Interviewer: A tryptophan on one helix of the target, a YkoP-like domain-containing protein from Bacillales, is ringed by hydrophobic side chains from our 86-residue, four-helix minibinder.

The target is: MNASLLWLWGHWDSIYQRCTRLQYVDKGNNIFRIVLLRYRGEPLVTSDEHMICPGDLIVKLHIHNYYFATLCKGVKDELRLVLLLRRHIMQSMPKMTAYLEKLERWEEVKGIVGTTMLHKGVEPLGFSISDVPMNWFFRYKRWYLRLMLRIIHPDGKGRVQRLKQDMPLKRVYMSKEQLLYRYGSGAHQPTGEGL

The starting binder is: GIEELLEELIEAIEKGDKKEFKKTFIELLKEFAKLNGNDYEFDEDNEDEKKFLAAAEKAIDKDGKFKEFKLLLVYGLLEPYFFYFD

Here is the predicted structure of the unmutated complex.
């Protein structure tokens, strides 16, 4: 993406943040923005047998896509993008966890939840993965994936169809207990060394 | 909803209709705020909003050269739509 378009995206991103009131974990140094929401959807069960149920207070986890784009200038290979995203997620998790522990309503929070197409490789970081509702998925396929992948990927329309099959939108999540165990202040952090 | 506003926004760009673009863009921001449980009011004195609209209007004037701008709008505007589903 050229410098003029990236500059323009930065202004849009600022408008979007004010519109949504997303909270930066550490602007310019951490890939995450967050907001507190009441969870809607099917119950989410983690491997430690905790549950995130409809109506629970959760942290909705957002990748700061503008910031990630500034980190990934010139990268066109999908596998490299996934690996870079995974690395930045891994590097960002400890400070994000420390930020969440300072939230006034932290004691009420049951877990963290996000939605992404770039979900491969996050399970070793502690995330569980589940499907999104099918009607939401079909709207996503109609408006976003078809247009964005056809324009962004120079390989033509036939490869767009194969990429859609390989990049399903997924919900990623972790209980508060799992998050604190892996990334909390008491975790004696080897997490930056080899995830 | 948001899908219809995005189509209207793209049509305004293709017609070169700057007034309709601004109107539709503001309505789209209000819809994104509603998805997050917020009310949003457009602020003409905000520097980011002024710079974005000025750049968008300049891009609208350059017929046939807007592939990257349309892509930026679709990508940047659709992200909020997907990340506020329950």
């Amino acid at each position: 993406m050229n410098a003029s378009l990236l500059w323009l995206w930065g202004h849009w991103d600022s408008i979007y943040q004010r519109c949504t009131r997303l909270q930066y974990v550490d602007k310019g140094n951490n890939i995450f923005r967050i907001v507190l929401l009441r969870y809607r959807g099917e119950p989410l069960v983690t491997s430690d047998e905790h549950m995130i149920c409809p109506g629970d207070l959760i942290v909705k986890l957002h990748i700061h896509n503008y910031y990630f784009a500034t980190l990934c200038k010139g990268v066109k290979d999908e596998l490299r993008l996934v690996l870079l995203l995974r690395r930045h997620i891994m590097q960002s998790m400890p400070k994000m966890t420390a930020y969440l522990e300072k939230l006034e309503r932290w004691e009420e929070v049951k877990g963290i939840v996000g939605t992404t197409m770039l979900h491969k490789g996050v399970e070793p970081l502690g995330f569980s993965i589940s499907d999104v509702p099918m009607n939401w998925f079909f709207r996503y396929k109609r408006w976003y994936l078809r247009l964005m992948l056809r324009i962004i990927h120079p390989d033509g329309k036939g490869r767009v169809q194969r990429l859609k099959q390989d990049m399903p939108l997924k919900r990623v999540y972790m209980s508060k207990e799992q998050l604190l165990y892996r990334y909390g202040s008491g975790a004696h952090q080897p997490t930056g060394e080899g995830l | 909803g948001i899908e219809e506003l995005l189509e209207e926004l793209i049509e305004a760009i293709e017609k070169g209709d700057k007034k309709e673009f601004k109107k539709t863009f503001i309505e789209l921001l209000k819809e994104f705020a509603k998805l997050n449980g917020n009310d949003y009011e457009f602020d003409e004195d905000n520097e980011d909003e002024k710079k974005f609209l000025a750049a968008a209007e300049k891009a609208i004037d350059k017929d046939g050269k807007f592939k990257e701008f349309k892509l930026l709008l679709v990508y940047g505007l659709l992200e909020p739509y997907f990340f506020y589903f329950d």

Designer: That is target W12. All structures and outcomes here are computed rather than measured, so they may be mistaken.

Interviewer: The first round substitutes N36A in binder helix 2. N36 touches target T20 and hydrogen-bonds to its backbone.

Designer: The modelled interface is about as good, so the start remains the incumbent. Alanine still touches T20, suggesting the hydrogen bond is dispensable.

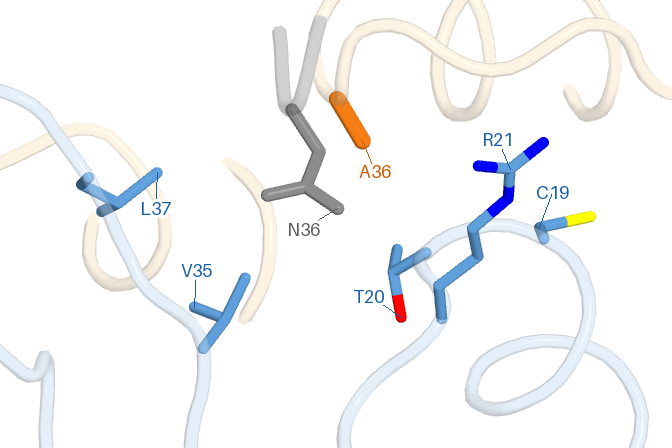
N36A near target C19, T20 and R21, with the old side chain gray, the new orange and target residues blue. The close-ups each come from a single predicted structure, whose polar contacts are dashed; a bond that most other predictions lack is treated as absent in the text.

Interviewer: What about F52L in helix 3? F52 lies against target L8, W12 and I15.

Designer: The modelled interaction gets weaker, and the binder cannot be placed reliably. Leucine may be too small to replace the ring.

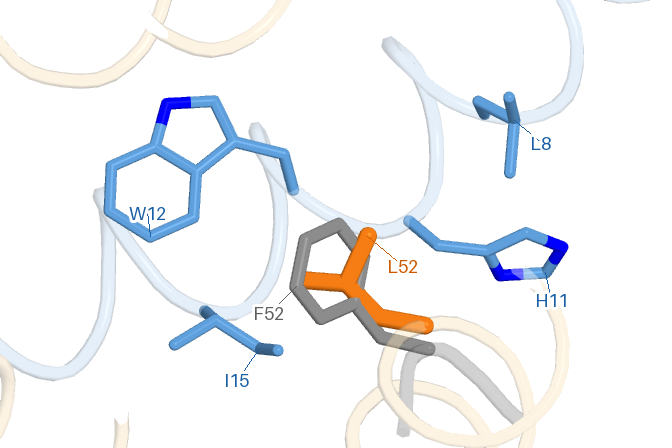
F52L beside target L8, W12 and I15.

Interviewer: And L78M in helix 4, where leucine meets target Y144?

Designer: Little changes, so leucine stays. Methionine reaches target Y140, W143 and Y144, an aromatic patch that apparently accepts either hydrophobic chain.

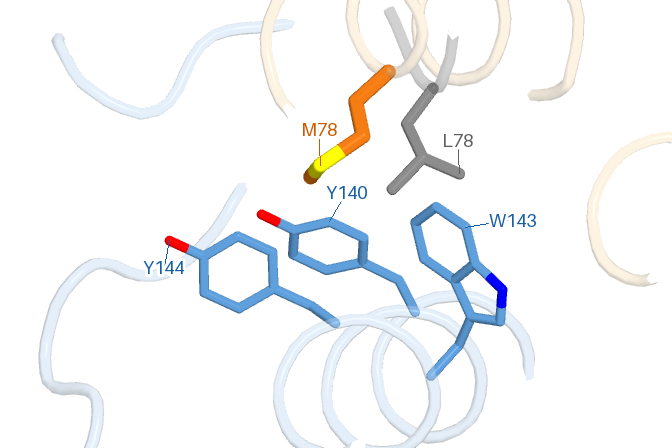
L78M with target Y140, W143 and Y144.

Interviewer: Next is F32M/F66A. F32 in helix 2 touches target W12; F66 in helix 4 has no lasting contact.

Designer: The modelled interface improves, making this the incumbent. M32 touches target W12 and Y16, perhaps helped by its flexibility, but neither substitution can be credited alone.

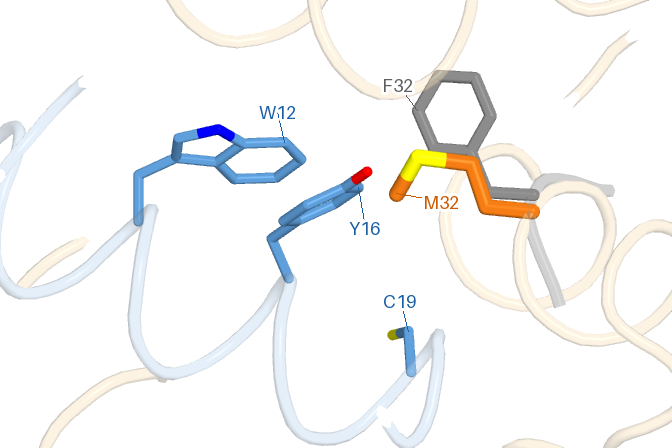
F32M beside target W12, Y16 and C19.

Interviewer: Then I10Y/A33V? I10 in helix 1 grazes target L147, R150 and I151; A33 in helix 2 grazes target C19.

Designer: The modelled interface deteriorates sharply, leaving no dependable placement. One or both larger side chains may crowd the fold or interface.

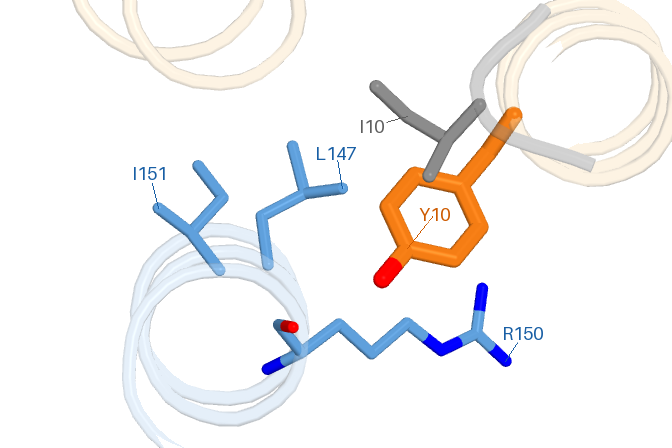
I10Y near target L147, R150 and I151.

Interviewer: How about E79F/Y84F in helix 4? E79 touches target Y16 and pairs with R33, near the like-charged D13. Binder Y84 brushes target K60.

Designer: The prediction holds level, and the incumbent stays. F79 meets target M117; F84 meets target H62 and bonds through its backbone to K60. These gains may offset the lost salt bridge.

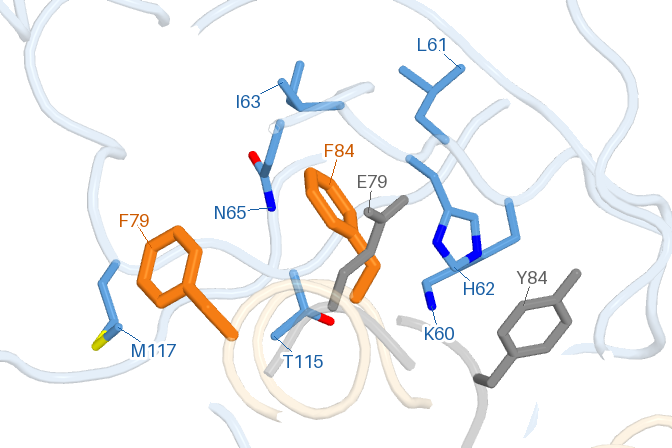
E79F/Y84F near target K60, H62 and M117, with the old binder laid onto the new pose.

Interviewer: And D48N/G76K? D48 in helix 3 hydrogen-bonds to target H11 and S14, touches I15 and pairs with R18. G76 in helix 4 skims target W9 and W12.

Designer: The modelled interaction is much the same, so neither is kept. N48 retains the H11 bond, and K76 reaches target M1. The charge at 48 seems replaceable here.

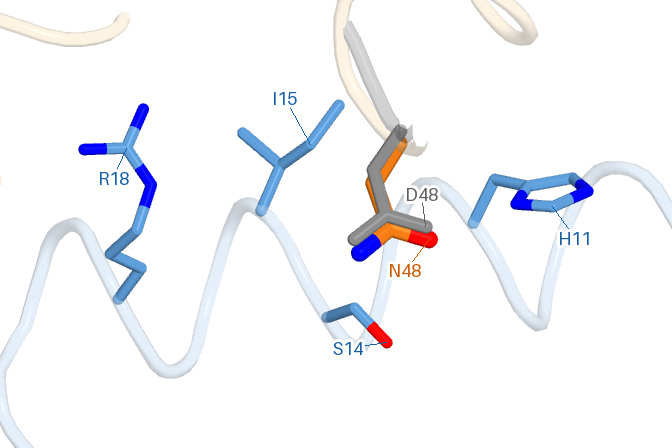
D48N with target H11, S14, I15 and R18.

Interviewer: What of D48T/V74K? D48 has those same partners; V74 in helix 4 contacts target L147, M148 and I151.

Designer: Again there is no real change, and the incumbent stands. T48 touches target H11 and I15, while K74 loses steady contact. The binder shifts, and its E68 pairs with target R150, possibly compensating.

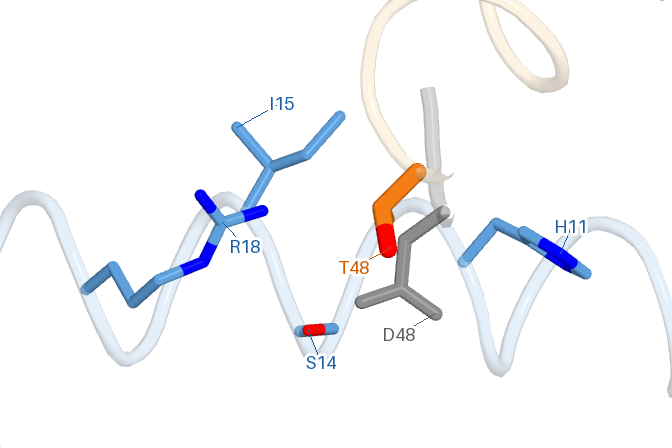
D48T with target H11, S14, I15 and R18.

Interviewer: Next is P80A in helix 4, where proline rests on target Y16.

Designer: The modelled interaction gets stronger, and P80A is carried forward. Alanine touches target W12 and Y16, and binder E7 gains a salt bridge to target R150. Removing proline plausibly relaxes the helix by restoring a backbone hydrogen-bond donor.

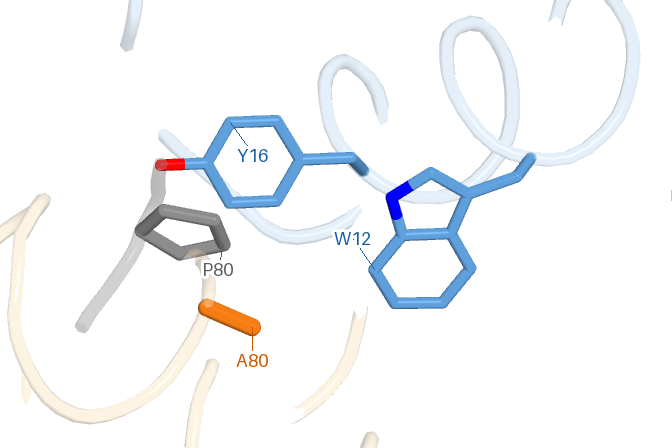
P80A beside target W12 and Y16.

Interviewer: And L78A? L78 now contacts target Y140, W143, Y144 and L147.

Designer: That weakens the modelled interaction. Alanine reaches only W143. Since methionine is tolerated, this patch probably needs hydrophobic bulk.

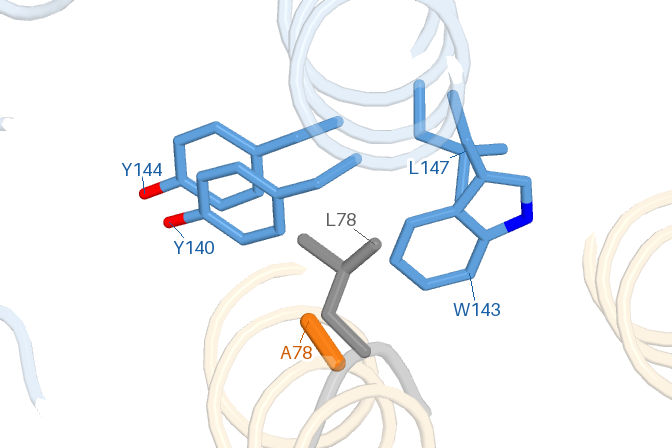
L78A with target Y140, W143, Y144 and L147.

Interviewer: What about E3M in helix 1? E3 pairs with target R139 and leans on W143.

Designer: The modelled interface deteriorates. Methionine keeps the W143 contact but cannot form the salt bridge, the likely cost.

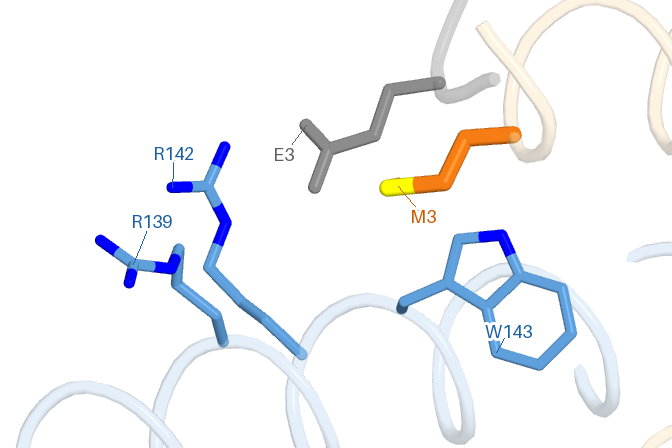
E3M near target R139, R142 and W143.

Interviewer: Then A55G/G76A? A55 in helix 3 touches target L8; G76 just reaches target W12.

Designer: The modelled interface improves, and both join the incumbent. G55 only grazes L8, while A76 settles against W12. Alanine may add packing and steady helix 4, though the two effects are not separated.

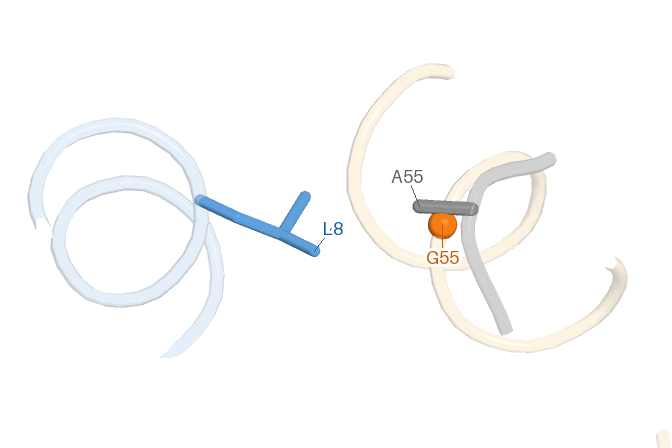
A55G beside target L8.

Interviewer: How about E8Q/K67Q, in helices 1 and 4? Neither residue currently has a steady target partner.

Designer: The modelled interaction gets weaker. Q8 makes no lasting contact; Q67 touches target I151 and bonds to the I152 backbone. Binder E7 and I13 lose target R150 and I151 respectively, which may outweigh that.

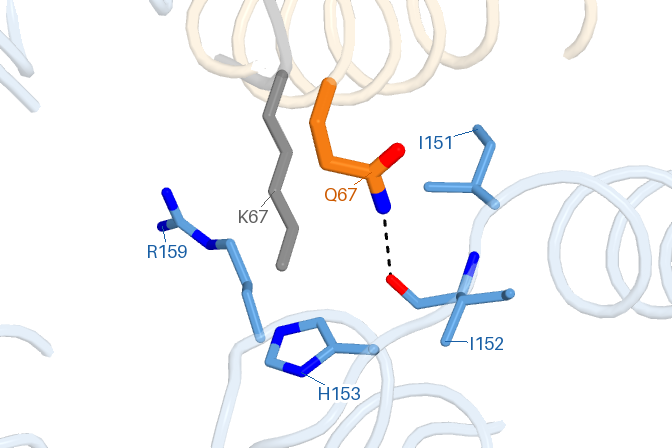
K67Q near target I151, I152 and R159.

Interviewer: And V74A/Y75E in helix 4? V74 contacts target L147, I151 and I152; Y75 lies on target W9.

Designer: Here the modelled interface deteriorates. A74 keeps only L147, and E75 has no steady partner. Lost hydrophobic packing is plausible, though the tolerated pair containing V74K cautions against blaming position 74 alone.

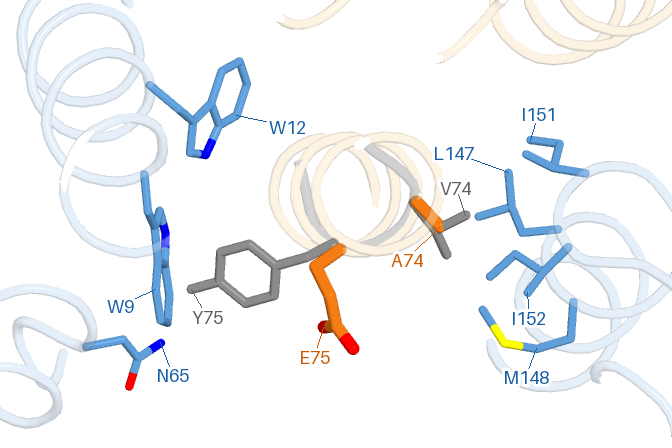
V74A/Y75E with target W9, L147, I151 and I152.

Interviewer: Next is I26K in helix 2, a position without regular target contact.

Designer: The modelled interaction weakens. Lysine makes no steady contact either, so local contacts don't explain it. Helix 1 loses some contacts, hinting at an effect through the fold.

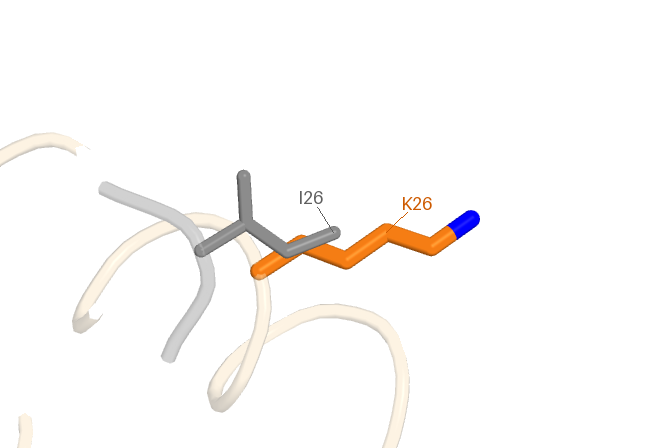
I26K, with no target residue close enough to draw.

Interviewer: What of E49Q/F82Q? E49 in helix 3 touches target I15 and pairs with R18. F82 in helix 4 sits among target T115, W136, Y140 and L169.

Designer: The result is a weaker modelled interaction. Q49 keeps I15 without the salt bridge, and Q82 merely brushes target K60, T115, T116 and M117. Losing the charge, the ring or both could be responsible.

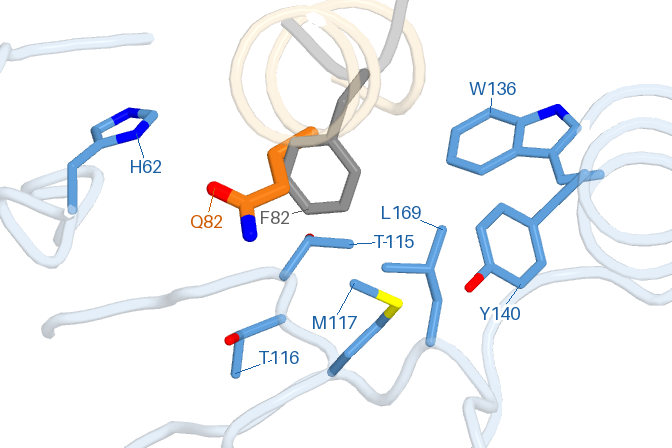
F82Q among target T115, W136, Y140 and L169.

Interviewer: And K67Q alone, where lysine lacks a steady partner?

Designer: The modelled interface deteriorates even without E8Q. Q67 touches target I151 and bonds to its backbone, but binder I13 loses I151 and binder V74 loses target I152. The new bond may displace better packing.

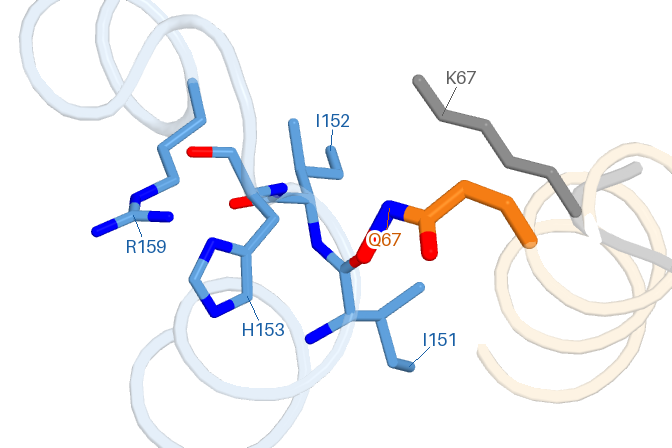
K67Q beside target I151, I152 and H153.

Interviewer: How about E49L/E68M? E49 engages target I15 and R18; E68 in helix 4 touches target L5.

Designer: The modelled interaction gets much weaker. L49 and M68 keep I15 and L5, but the R18 salt bridge from 49 disappears. Both pairs that neutralize E49 fare worse, suggesting its charge matters, though neither isolates it.

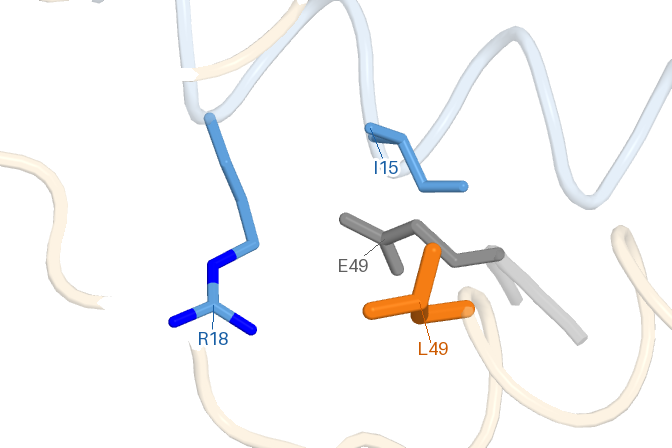
E49L beside target I15 and R18.

Interviewer: Which design comes out best overall?

Designer: The one carrying F32M/A55G/F66A/G76A/P80A. Its modelled interface improves greatly on the start and is confidently predicted.

Its sequence is: GIEELLEELIEAIEKGDKKEFKKTFIELLKEMAKLNGNDYEFDEDNEDEKKFLAGAEKAIDKDGKAKEFKLLLVYALLEAYFFYFD

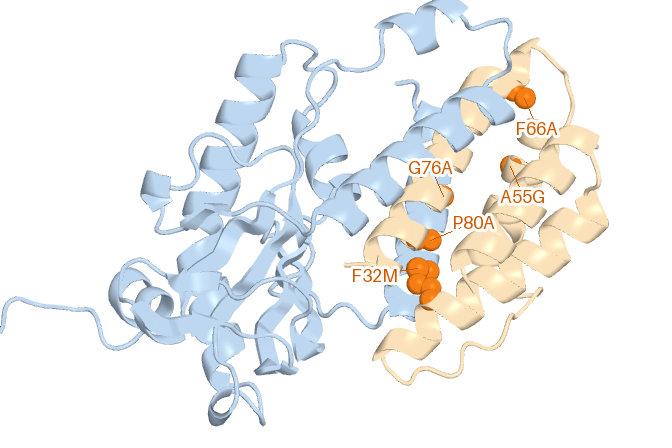
The final complex, target pale blue and binder pale orange, with side chains that differ from the start as orange spheres.

Interviewer: So what does this target want from a binder?

Designer: The predictions favor hydrophobic cover over two regions. Around target L8, W12, I15 and Y16, that means binder F52, with M32 and A76 each adopted as part of a pair, and alanine rather than proline at 80. Across target W136, Y140, Y144 and L147, it means leucine or methionine at binder 78 and probably an aromatic ring at 82.

They also favor acids facing the target's arginines: binder E3 for R139, and probably E49 for R18 and E7 for R150. Binder positions 36 and 48 appear more forgiving.

They argue against shrinking binder 52 or 78, lysine at 26, glutamine at 67, enlarging 10 and 33 together, and stripping hydrophobic bulk from 74 and 75 together.